The target is 3-aminobutyryl-CoA ammonia-lyase from Actinoplanes.

Target sequence: MITVTHRRYVPYAHAHYAGNLVDGAYSLGLFGDVATEICIRLDGDEGLFASYDDVQFKAPVRAGDVLEISGTVTKTGTRSRKIAFEVRVVCRGTGGSAAEVLPEPIVATTAVGTVVVPAKP

Starting minibinder sequence: SSDQMLNELMRKYGIMKRLLAKAKQGDKKARAELKVIAAELIPLAKELKAKLENEKATGESPDSEEELKPIMNVVKFVLQESKAAEEWLKSN

Predicted complex (target, then binder):
């Protein structure tokens, strides 16, 4: 079982809505980055992202958050990989430039994705 | 085989993406190469799509239905992107 984790500070340029909320699509883009690294490590190829299933937006992501983005391979096909993804908020602003490391990470977004990879000879 | 065709499709599409980006930046060599690879990808994607559809219809697919669906999505996506590259070339 392989897991890849990225960390990101969410720039304020991504604030899209009131309360510095970022678009739900932002998290999906981050999952794509994790999936690409997984495919490179397992298959020597960036792969092509084919589909998402079961996308759940459980809590908001805000500009100024520090995120952990994880992907874990849950199924290995001949020409595909199924990946379970999670975005967690681990640091969050408390006002102005003040911020905190959260005592418990907040799971903000989960998804399952499928990537297509070259078949091995 | 459909494995070999998929591998060729994915390899050529990776090349096409890089060439398209360079062509949009004004690289004339990349533009010429883009024309060639898009023209190669279109029939390859159509042939692979037809082969996968036939394998499914005859019950001869080596893939489960769950596995085949994302593969077909990728083949259709590459076909669409290759045609879009040709249209971009005509317009620019």
């Amino acid at each position: 079982m392989i897991t890849v984790t990225h960390r990101r500070y969410v720039p304020y340029a991504h604030a899209h809505y009131a309360g510095n909320l970022v678009d739900g699509a932002y998290s999906l883009g981050l999952f794509g980055d994790v999936a690409t690294e997984i495919c490179i490590r397992l298959d020597g190829d960036e792969g092509l992202f084919a589909s998402y299933d079961d996308v759940q937006f459980k809590a908001p992501v805000r500009a100024g958050d520090v995120l952990e983005i994880s992907g874990t391979v849950t199924k290995t096909g001949t020409r595909s990989r199924k990946i379970a993804f999670e975005v967690r908020v681990v640091c969050r602003g408390t006002g102005g430039s003040a911020a905190e490391v959260l005592p418990e990470p907040i799971v903000a977004t989960t998804a399952v994705g499928t990537v297509v990879v070259p078949a091995k000879p | 085989s459909s494995d070999q065709m998929l591998n060729e499709l994915m390899r050529k599409y990776g090349i096409m993406k890089r060439l398209l980006a360079k062509a949009k930046q004004g690289d004339k060599k990349a533009r010429a190469e883009l024309k060639v690879i898009a023209a190669e990808l279109i029939p390859l994607a159509k042939e692979l799509k037809a082969k996968l559809e036939n394998e499914k219809a005859t019950g001869e697919s080596p893939d489960s239905e769950e596995e085949l669906k994302p593969i077909m999505n990728v083949v259709k996506f590459v076909l669409q992107e290759s045609k879009a590259a040709e249209e971009w070339l005509k317009s620019n």

All structures here, and all gains, losses and ties in binding, are computed rather than measured.

## Trial 1

Binder Met10 lies against target Gly47, Leu48 and Val116 through Pro118, and binder Tyr13 also touches Leu48. Is it worth putting glutamine in place of Met10 and leucine in place of Tyr13?

Result: Probably not; binding is predicted to fall, so the starting design remains the parent. No reliable bound structure emerges, though polar glutamine may suit this largely nonpolar patch poorly.

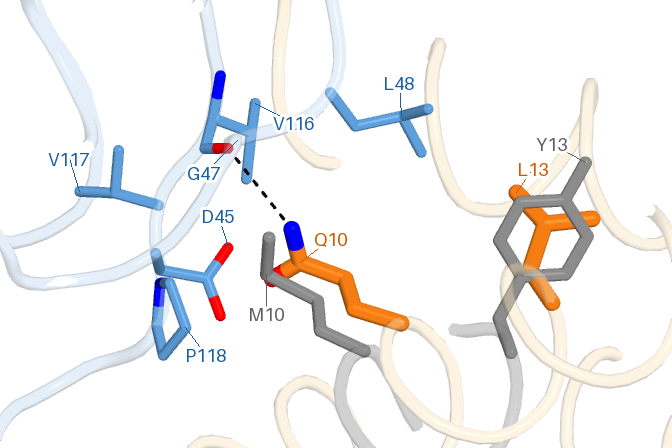
Glutamine in place of Met10 and leucine in place of Tyr13, with old side chains gray, new ones orange, and target residues, including Leu48 and Val116, blue. Each close-up shows one of several predicted models, with close polar atoms joined by dashes; a bond that most other predictions lack is treated as absent in the text.

## Trial 2

Binder Tyr13 touches target Leu48, while binder Val74 meets target Leu48, Ala50 and Val116. How does affinity respond to histidine in place of Tyr13 and alanine in place of Val74?

Result: Predicted affinity holds about steady, and the parent stays. His13 only grazes target Leu48, and Ala74 keeps Leu48 alone. The lost packing appears dispensable, unless the edits offset each other.

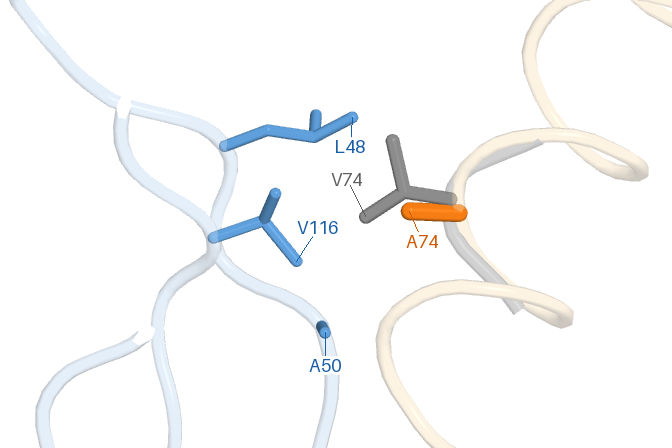
Alanine in place of Val74, beside target Leu48, Ala50 and Val116.

## Trial 3

Binder Leu6 rests on target Arg79 and Val116. Binder Asn7 touches target Pro118 and Ala119, hydrogen-bonding to the latter's backbone. Do valine in place of Leu6 and tyrosine in place of Asn7 loosen the binder's hold?

Result: Yes, the predicted hold is reduced. The modelled complex is too uncertain to show why. Valine's shorter reach or tyrosine's bulk could be responsible.

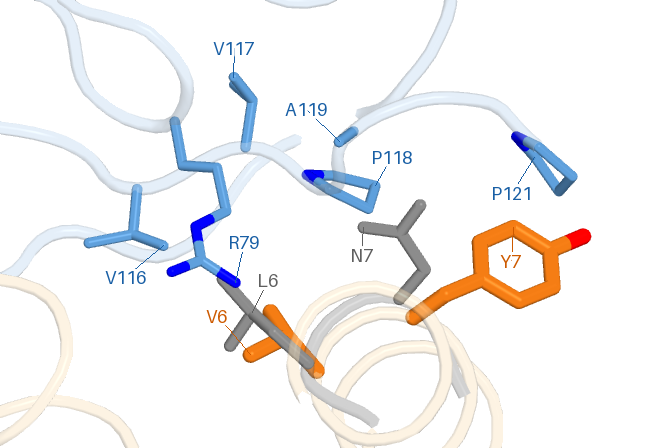
Valine in place of Leu6 and tyrosine in place of Asn7, with target Arg79, Val116 and Ala119.

## Trial 4

Binder Asn7 hydrogen-bonds to target Ala119. Binder Glu67 touches target Gly77 and bonds to the backbone of target Thr78 and Arg79. Do glutamate in place of Asn7 and tyrosine in place of Glu67 improve recognition?

Result: No, predicted recognition worsens. Glu7 retains only target Pro118, and Tyr67 leans on target Gly77, Ser80 and Thr114. Both positions lose their backbone hydrogen bonds, which packing probably fails to replace.

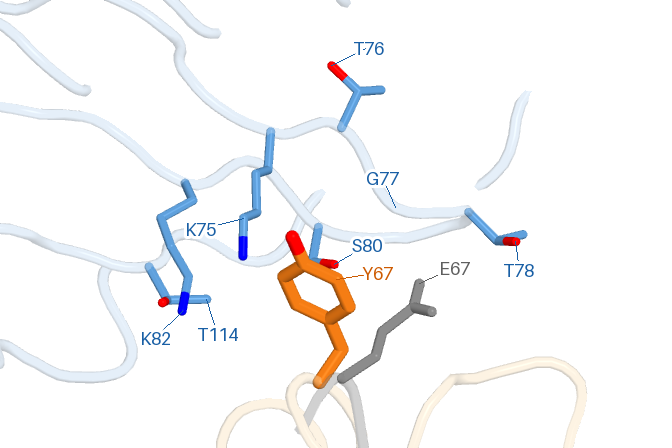
Tyrosine in place of Glu67, near target Gly77, Ser80 and Thr114.

## Trial 5

Binder Glu67 bonds to the target loop at Thr78 and Arg79, while binder Asn73 scarcely reaches target Ala50. Do tyrosine in place of Glu67 and tyrosine in place of Asn73 improve binding?

Result: No, they make predicted binding worse. Tyr67 contacts target Ser80 and Lys82, and Tyr73 settles on target Ala50, which binder Val74 loses. Giving up the loop hydrogen bonds is again a plausible cost.

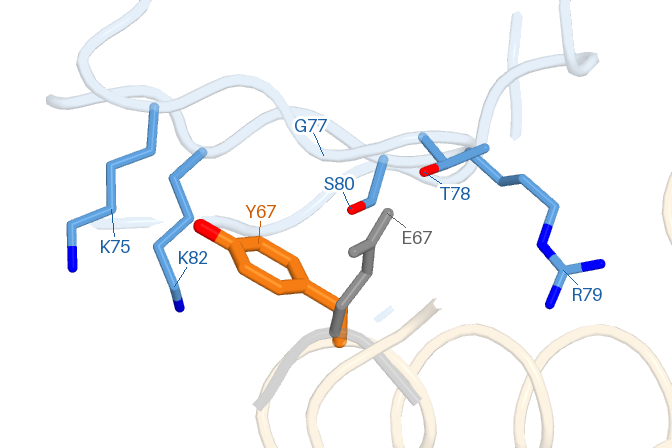
Tyrosine in place of Glu67, near target Arg79, Ser80 and Lys82.

## Trial 6

Binder Leu6 touches target Arg79 and Val116, and binder Glu66 forms salt bridges with target Lys75 and Lys82. Should phenylalanine in place of Leu6 with proline in place of Glu66 be avoided?

Result: Yes, predicted binding drops. The binder cannot be placed with confidence, so any explanation is tentative. Proline removes the charge and may disturb the third helix, while phenylalanine may crowd its site.

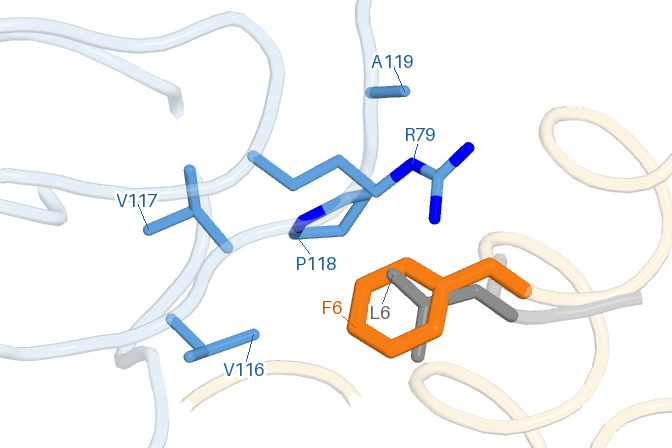
Phenylalanine in place of Leu6, with target Arg79 and Val116.

## Trial 7

In the binder's third helix, Glu67 bonds to target Thr78 and Arg79, and Val74 covers target Leu48, Ala50 and Val116. Are aspartate in place of Glu67 and alanine in place of Val74 worthwhile?

Result: Probably, yes. A gain in binding is predicted, and this variant becomes the parent. Asp67 brushes target Gly77 and Ser80, Ala74 keeps target Leu48, and binder Pro62 gains a backbone hydrogen bond to target Thr78. Smaller side chains may let the binder settle differently, but the contacts do not clearly explain the gain.

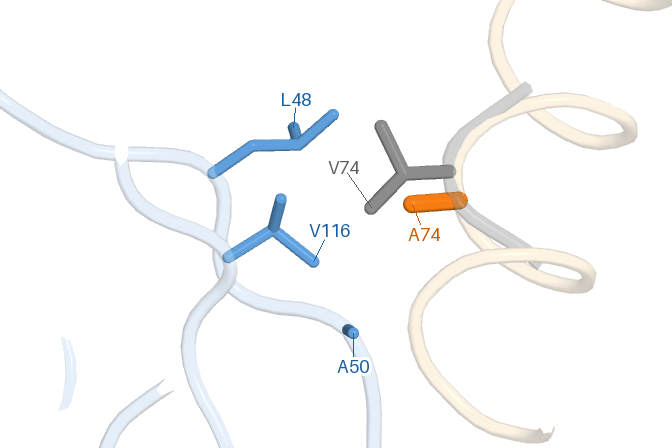
Alanine in place of Val74, with target Leu48, Ala50 and Val116.

## Trial 8

Asp63, in a binder loop, forms a salt bridge with target Arg79, and binder Asp67 skims target Gly77 and Ser80. What happens to affinity with tryptophan in place of Asp63 and glutamine in place of Asp67?

Result: Predicted affinity falls. Trp63 lies against target Arg79, and Gln67 hardly reaches target Thr78. Removing both negative charges near the arginine may cost more than the ring returns.

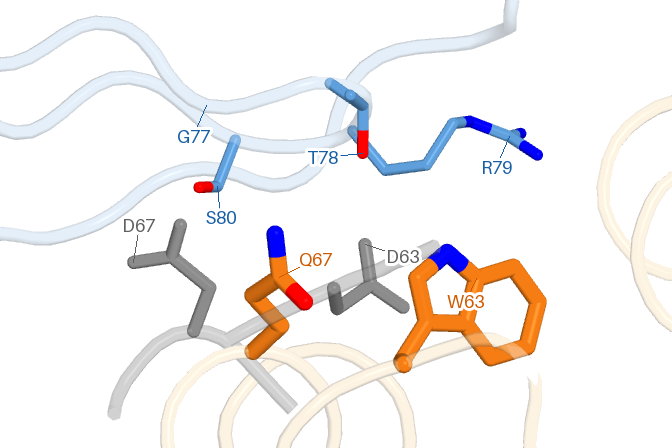
Tryptophan in place of Asp63 and glutamine in place of Asp67, near target Thr78 and Arg79.

## Trial 9

Binder Met10 touches target Gly47 and Val116 through Pro118, while binder Asp63 pairs with target Arg79. Do valine in place of Met10 and tryptophan in place of Asp63 weaken the hold?

Result: No, the predicted hold is essentially unaffected, and the parent stays. Val10 reaches only target Pro118, and Trp63 rests on target Arg79. Binder Arg11 newly touches target Pro118 and bonds to the Ala119 backbone, perhaps compensating for lost contacts.

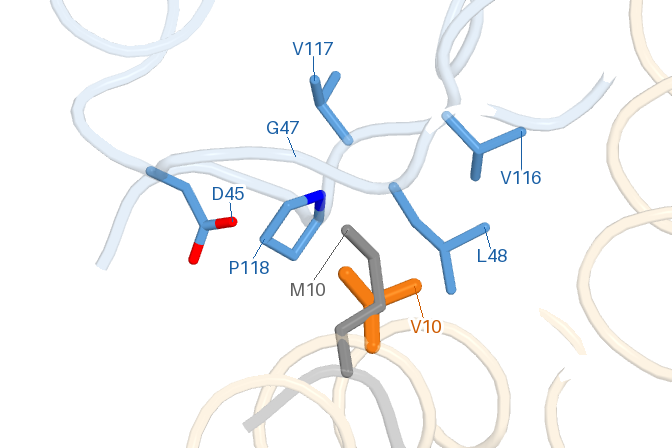
Valine in place of Met10, near target Gly47, Val116 and Pro118.

## Trial 10

The parent still sets Met10 against target Gly47 and Val116 through Pro118, and Asp63 against target Arg79. Do glutamine in place of Met10 and tyrosine in place of Asp63 confer better recognition?

Result: No, recognition is predicted to worsen. Gln10 touches target Pro118 and hydrogen-bonds to target Arg79 and the Val116 backbone, while Tyr63 leans on that arginine. The new bonds may not repay the lost nonpolar packing and salt bridge.

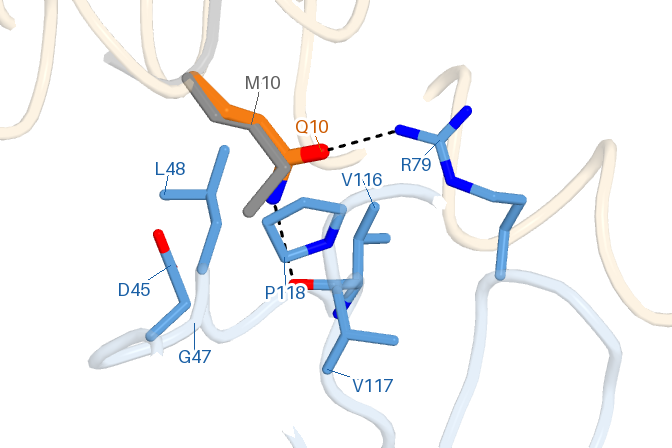
Glutamine in place of Met10, near target Arg79, Val116 and Pro118.

## Trial 11

Binder Asn7 touches target Pro118 and bonds to the Ala119 backbone, while binder Asp63 pairs with target Arg79. Do aspartate in place of Asn7 and phenylalanine in place of Asp63 improve binding?

Result: Yes, predicted binding improves, and both edits enter the parent. Asp7 keeps the backbone bond and forms its own salt bridge with target Arg79, against which Phe63 now lies. Binder Asp67 gains bonds to the backbone of target Thr78 and Arg79. The pair may work by giving the arginine a ring to rest on while replacing its lost charged partner.

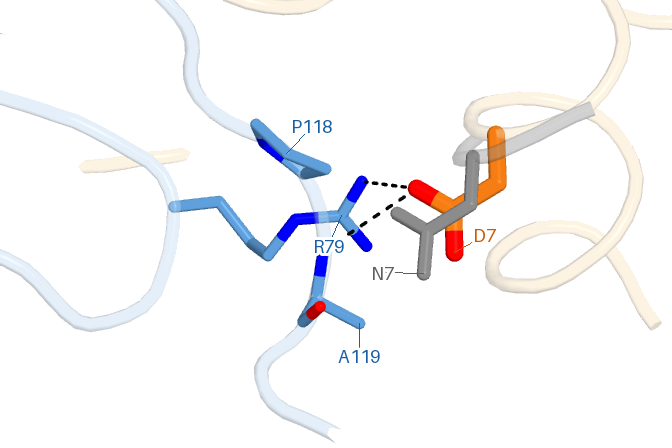
Aspartate in place of Asn7, with target Arg79, Pro118 and Ala119.

## Trial 12

Binder Tyr13 touches target Leu48, and in this parent Ala74 meets target Leu48 and Val116. Should glutamine in place of Tyr13 with leucine in place of Ala74 be avoided?

Result: Yes, predicted binding drops sharply. Both positions keep their partners, but binder Asn73 loses target Ala50 and binder Phe77 loses target Leu48. The larger leucine may prop the helix away from the target strand, though Gln13 could contribute.

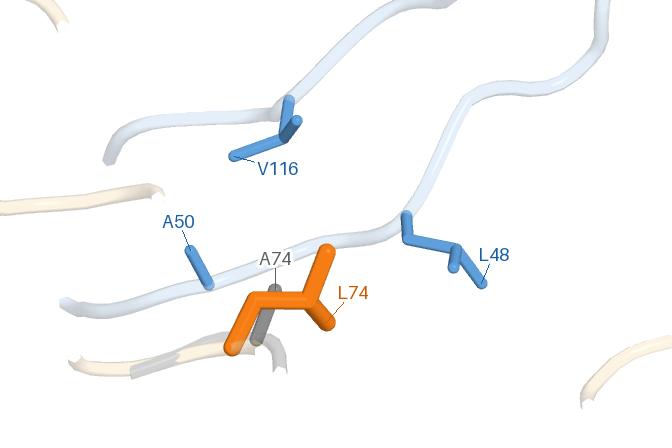
Leucine in place of Ala74, beside target Leu48, Ala50 and Val116.

## Trial 13

Binder Glu66 now only skims target Lys75 through Gly77 and Ser80, while binder Ala74 sits on target Leu48 and Val116. Is it worth putting asparagine in place of Glu66 and tryptophan in place of Ala74?

Result: Probably not; binding is predicted to fall steeply. Asn66 makes little contact, and Trp74 retains only target Leu48. Binder Asn73 and Phe77 again lose their packing, suggesting limited room at position 74, although the lost charge may matter too.

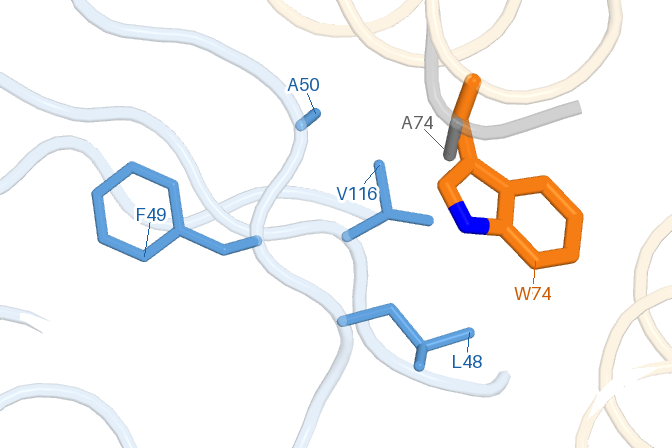
Tryptophan in place of Ala74, near target Leu48, Phe49, Ala50 and Val116.

## Trial 14

Binder Met10 lies along target Val116 through Pro118, and binder Pro70 touches target Thr114. How does affinity change with phenylalanine in place of Met10 and alanine in place of Pro70?

Result: Predicted affinity falls a long way. Phe10 adds target Gly47 and Leu48 to methionine's contacts, while Ala70 merely brushes the target. The contacts do not explain so large a loss, though a rigid ring may fit less comfortably than flexible methionine.

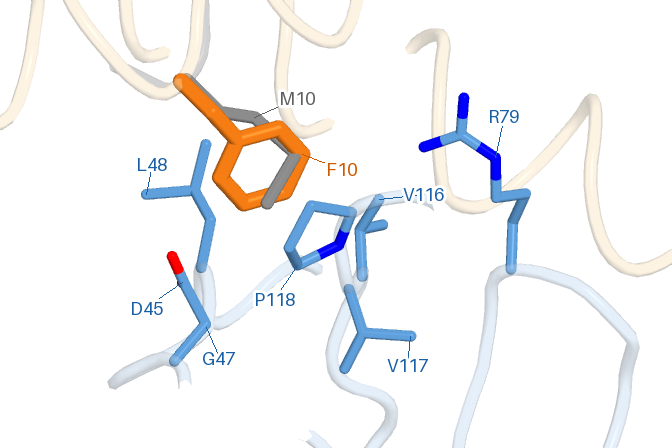
Phenylalanine in place of Met10, among target Gly47, Leu48, Val116 and Pro118.

## Trial 15

Binder Pro70 rests on target Thr114, and binder Phe77 on target Leu48. Do alanine in place of Pro70 and asparagine in place of Phe77 reduce the hold?

Result: No, the predicted hold becomes firmer, and both edits join the parent. Ala70 makes only glancing contacts, while Asn77 hydrogen-bonds to the backbone of target Phe49 and Ala50. Binder Leu6, Ala74 and Val78 gain contact with target Val116, Ala50 and Leu48, respectively. An amide probably suits the strand's available backbone groups, although neither edit is tested alone.

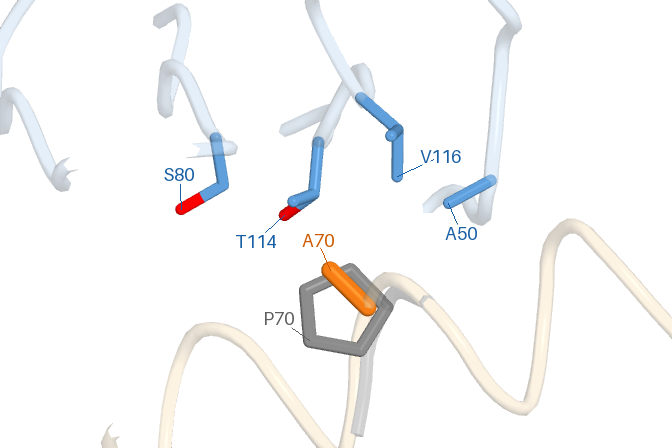
Alanine in place of Pro70, near target Ala50, Ser80, Thr114 and Val116.

## Trial 16

Binder Asp7 links target Arg79 and Ala119. Binder Asp67 bonds to the target backbone from Thr78 through Ser80 and to the Ser80 side chain. Do leucine in place of Asp7 and glutamate in place of Asp67 improve recognition?

Result: No, predicted recognition becomes much worse. Glu67 preserves the loop bonds, but Leu7 only touches target Pro118. Losing the salt bridge and backbone bond at position 7 is the likelier cause, though glutamate's extra length may contribute.

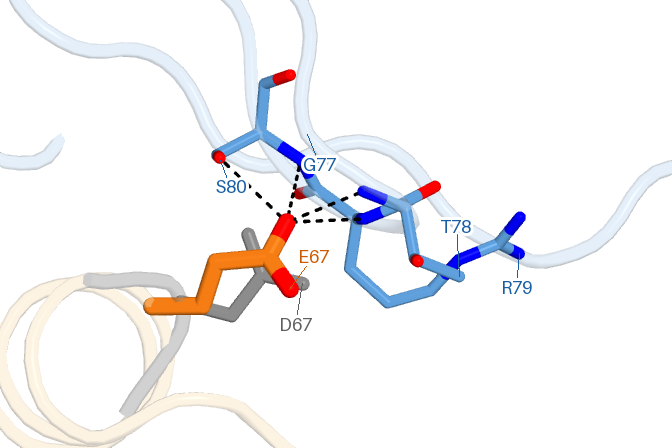
Glutamate in place of Asp67, beside target Gly77, Thr78, Arg79 and Ser80.

## Trial 17

Binder Met10 spans target Gly47, Leu48 and Val116 through Pro118, and binder Ile71 also touches Val116. Do valine in place of Met10 and methionine in place of Ile71 improve binding?

Result: No, they worsen predicted binding, and the parent stays. Val10 reaches only target Leu48, and Met71 just grazes target Val116. Thinner packing over this nonpolar patch probably accounts for the decline.

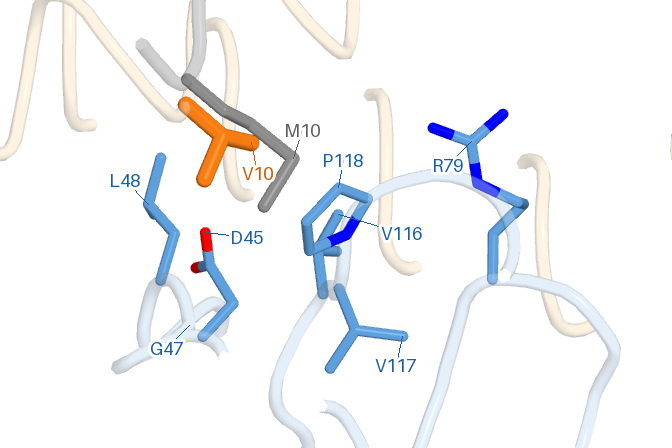
Valine in place of Met10, near target Leu48, Val116 and Pro118.

## The best design

The variant from trial 15 ranks highest, with predicted binding far better than the starting design's. It carries forward Asp7, Phe63, Asp67, Ala70, Ala74 and Asn77, and its interface is modelled with confidence.

Final sequence: SSDQMLDELMRKYGIMKRLLAKAKQGDKKARAELKVIAAELIPLAKELKAKLENEKATGESPFSEEDLKAIMNAVKNVLQESKAAEEWLKSN

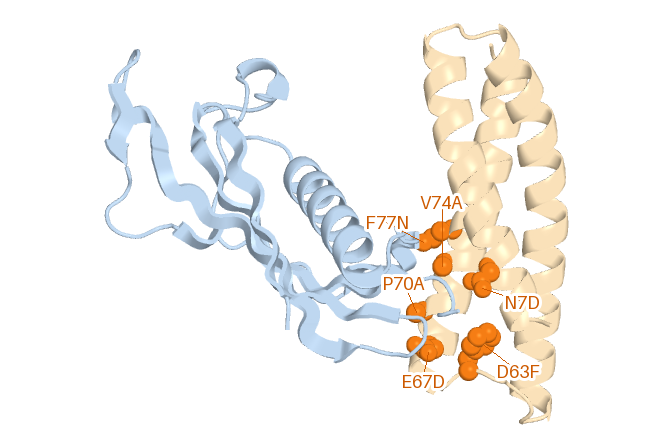
The whole final complex, with the target pale blue, the binder pale orange and side chains that differ from the start as orange spheres.

## What this target wants

Because the edits come in pairs, preferences at single positions are inferences. Around target Arg79, the predictions favor acidic groups combined with packing. Binder Asp3 and Asp7 supply salt bridges, while Leu6 and Phe63 lie against the arginine. A ring at binder position 63 accompanies a predicted gain only alongside Asp7. Nearby, binder Glu66 pairs with target Lys75 and Lys82.

The predictions also favor short polar side chains that reach the target's backbone: binder Asp7 at target Ala119, Asp67 at target Thr78 through Ser80, and Asn77 at target Phe49 and Ala50. Over the nonpolar patch around target Leu48 and Val116, they favor the binder's flexible Met10 and small Ala74, supported by Tyr13, Ile71 and Val78.

In the combinations tried, the predictions argue against leucine or tryptophan at binder position 74, glutamine or phenylalanine at 10, tyrosine or glutamine at 67, and leucine, tyrosine or glutamate at 7. Fit and well-placed polar groups appear to matter more than added bulk.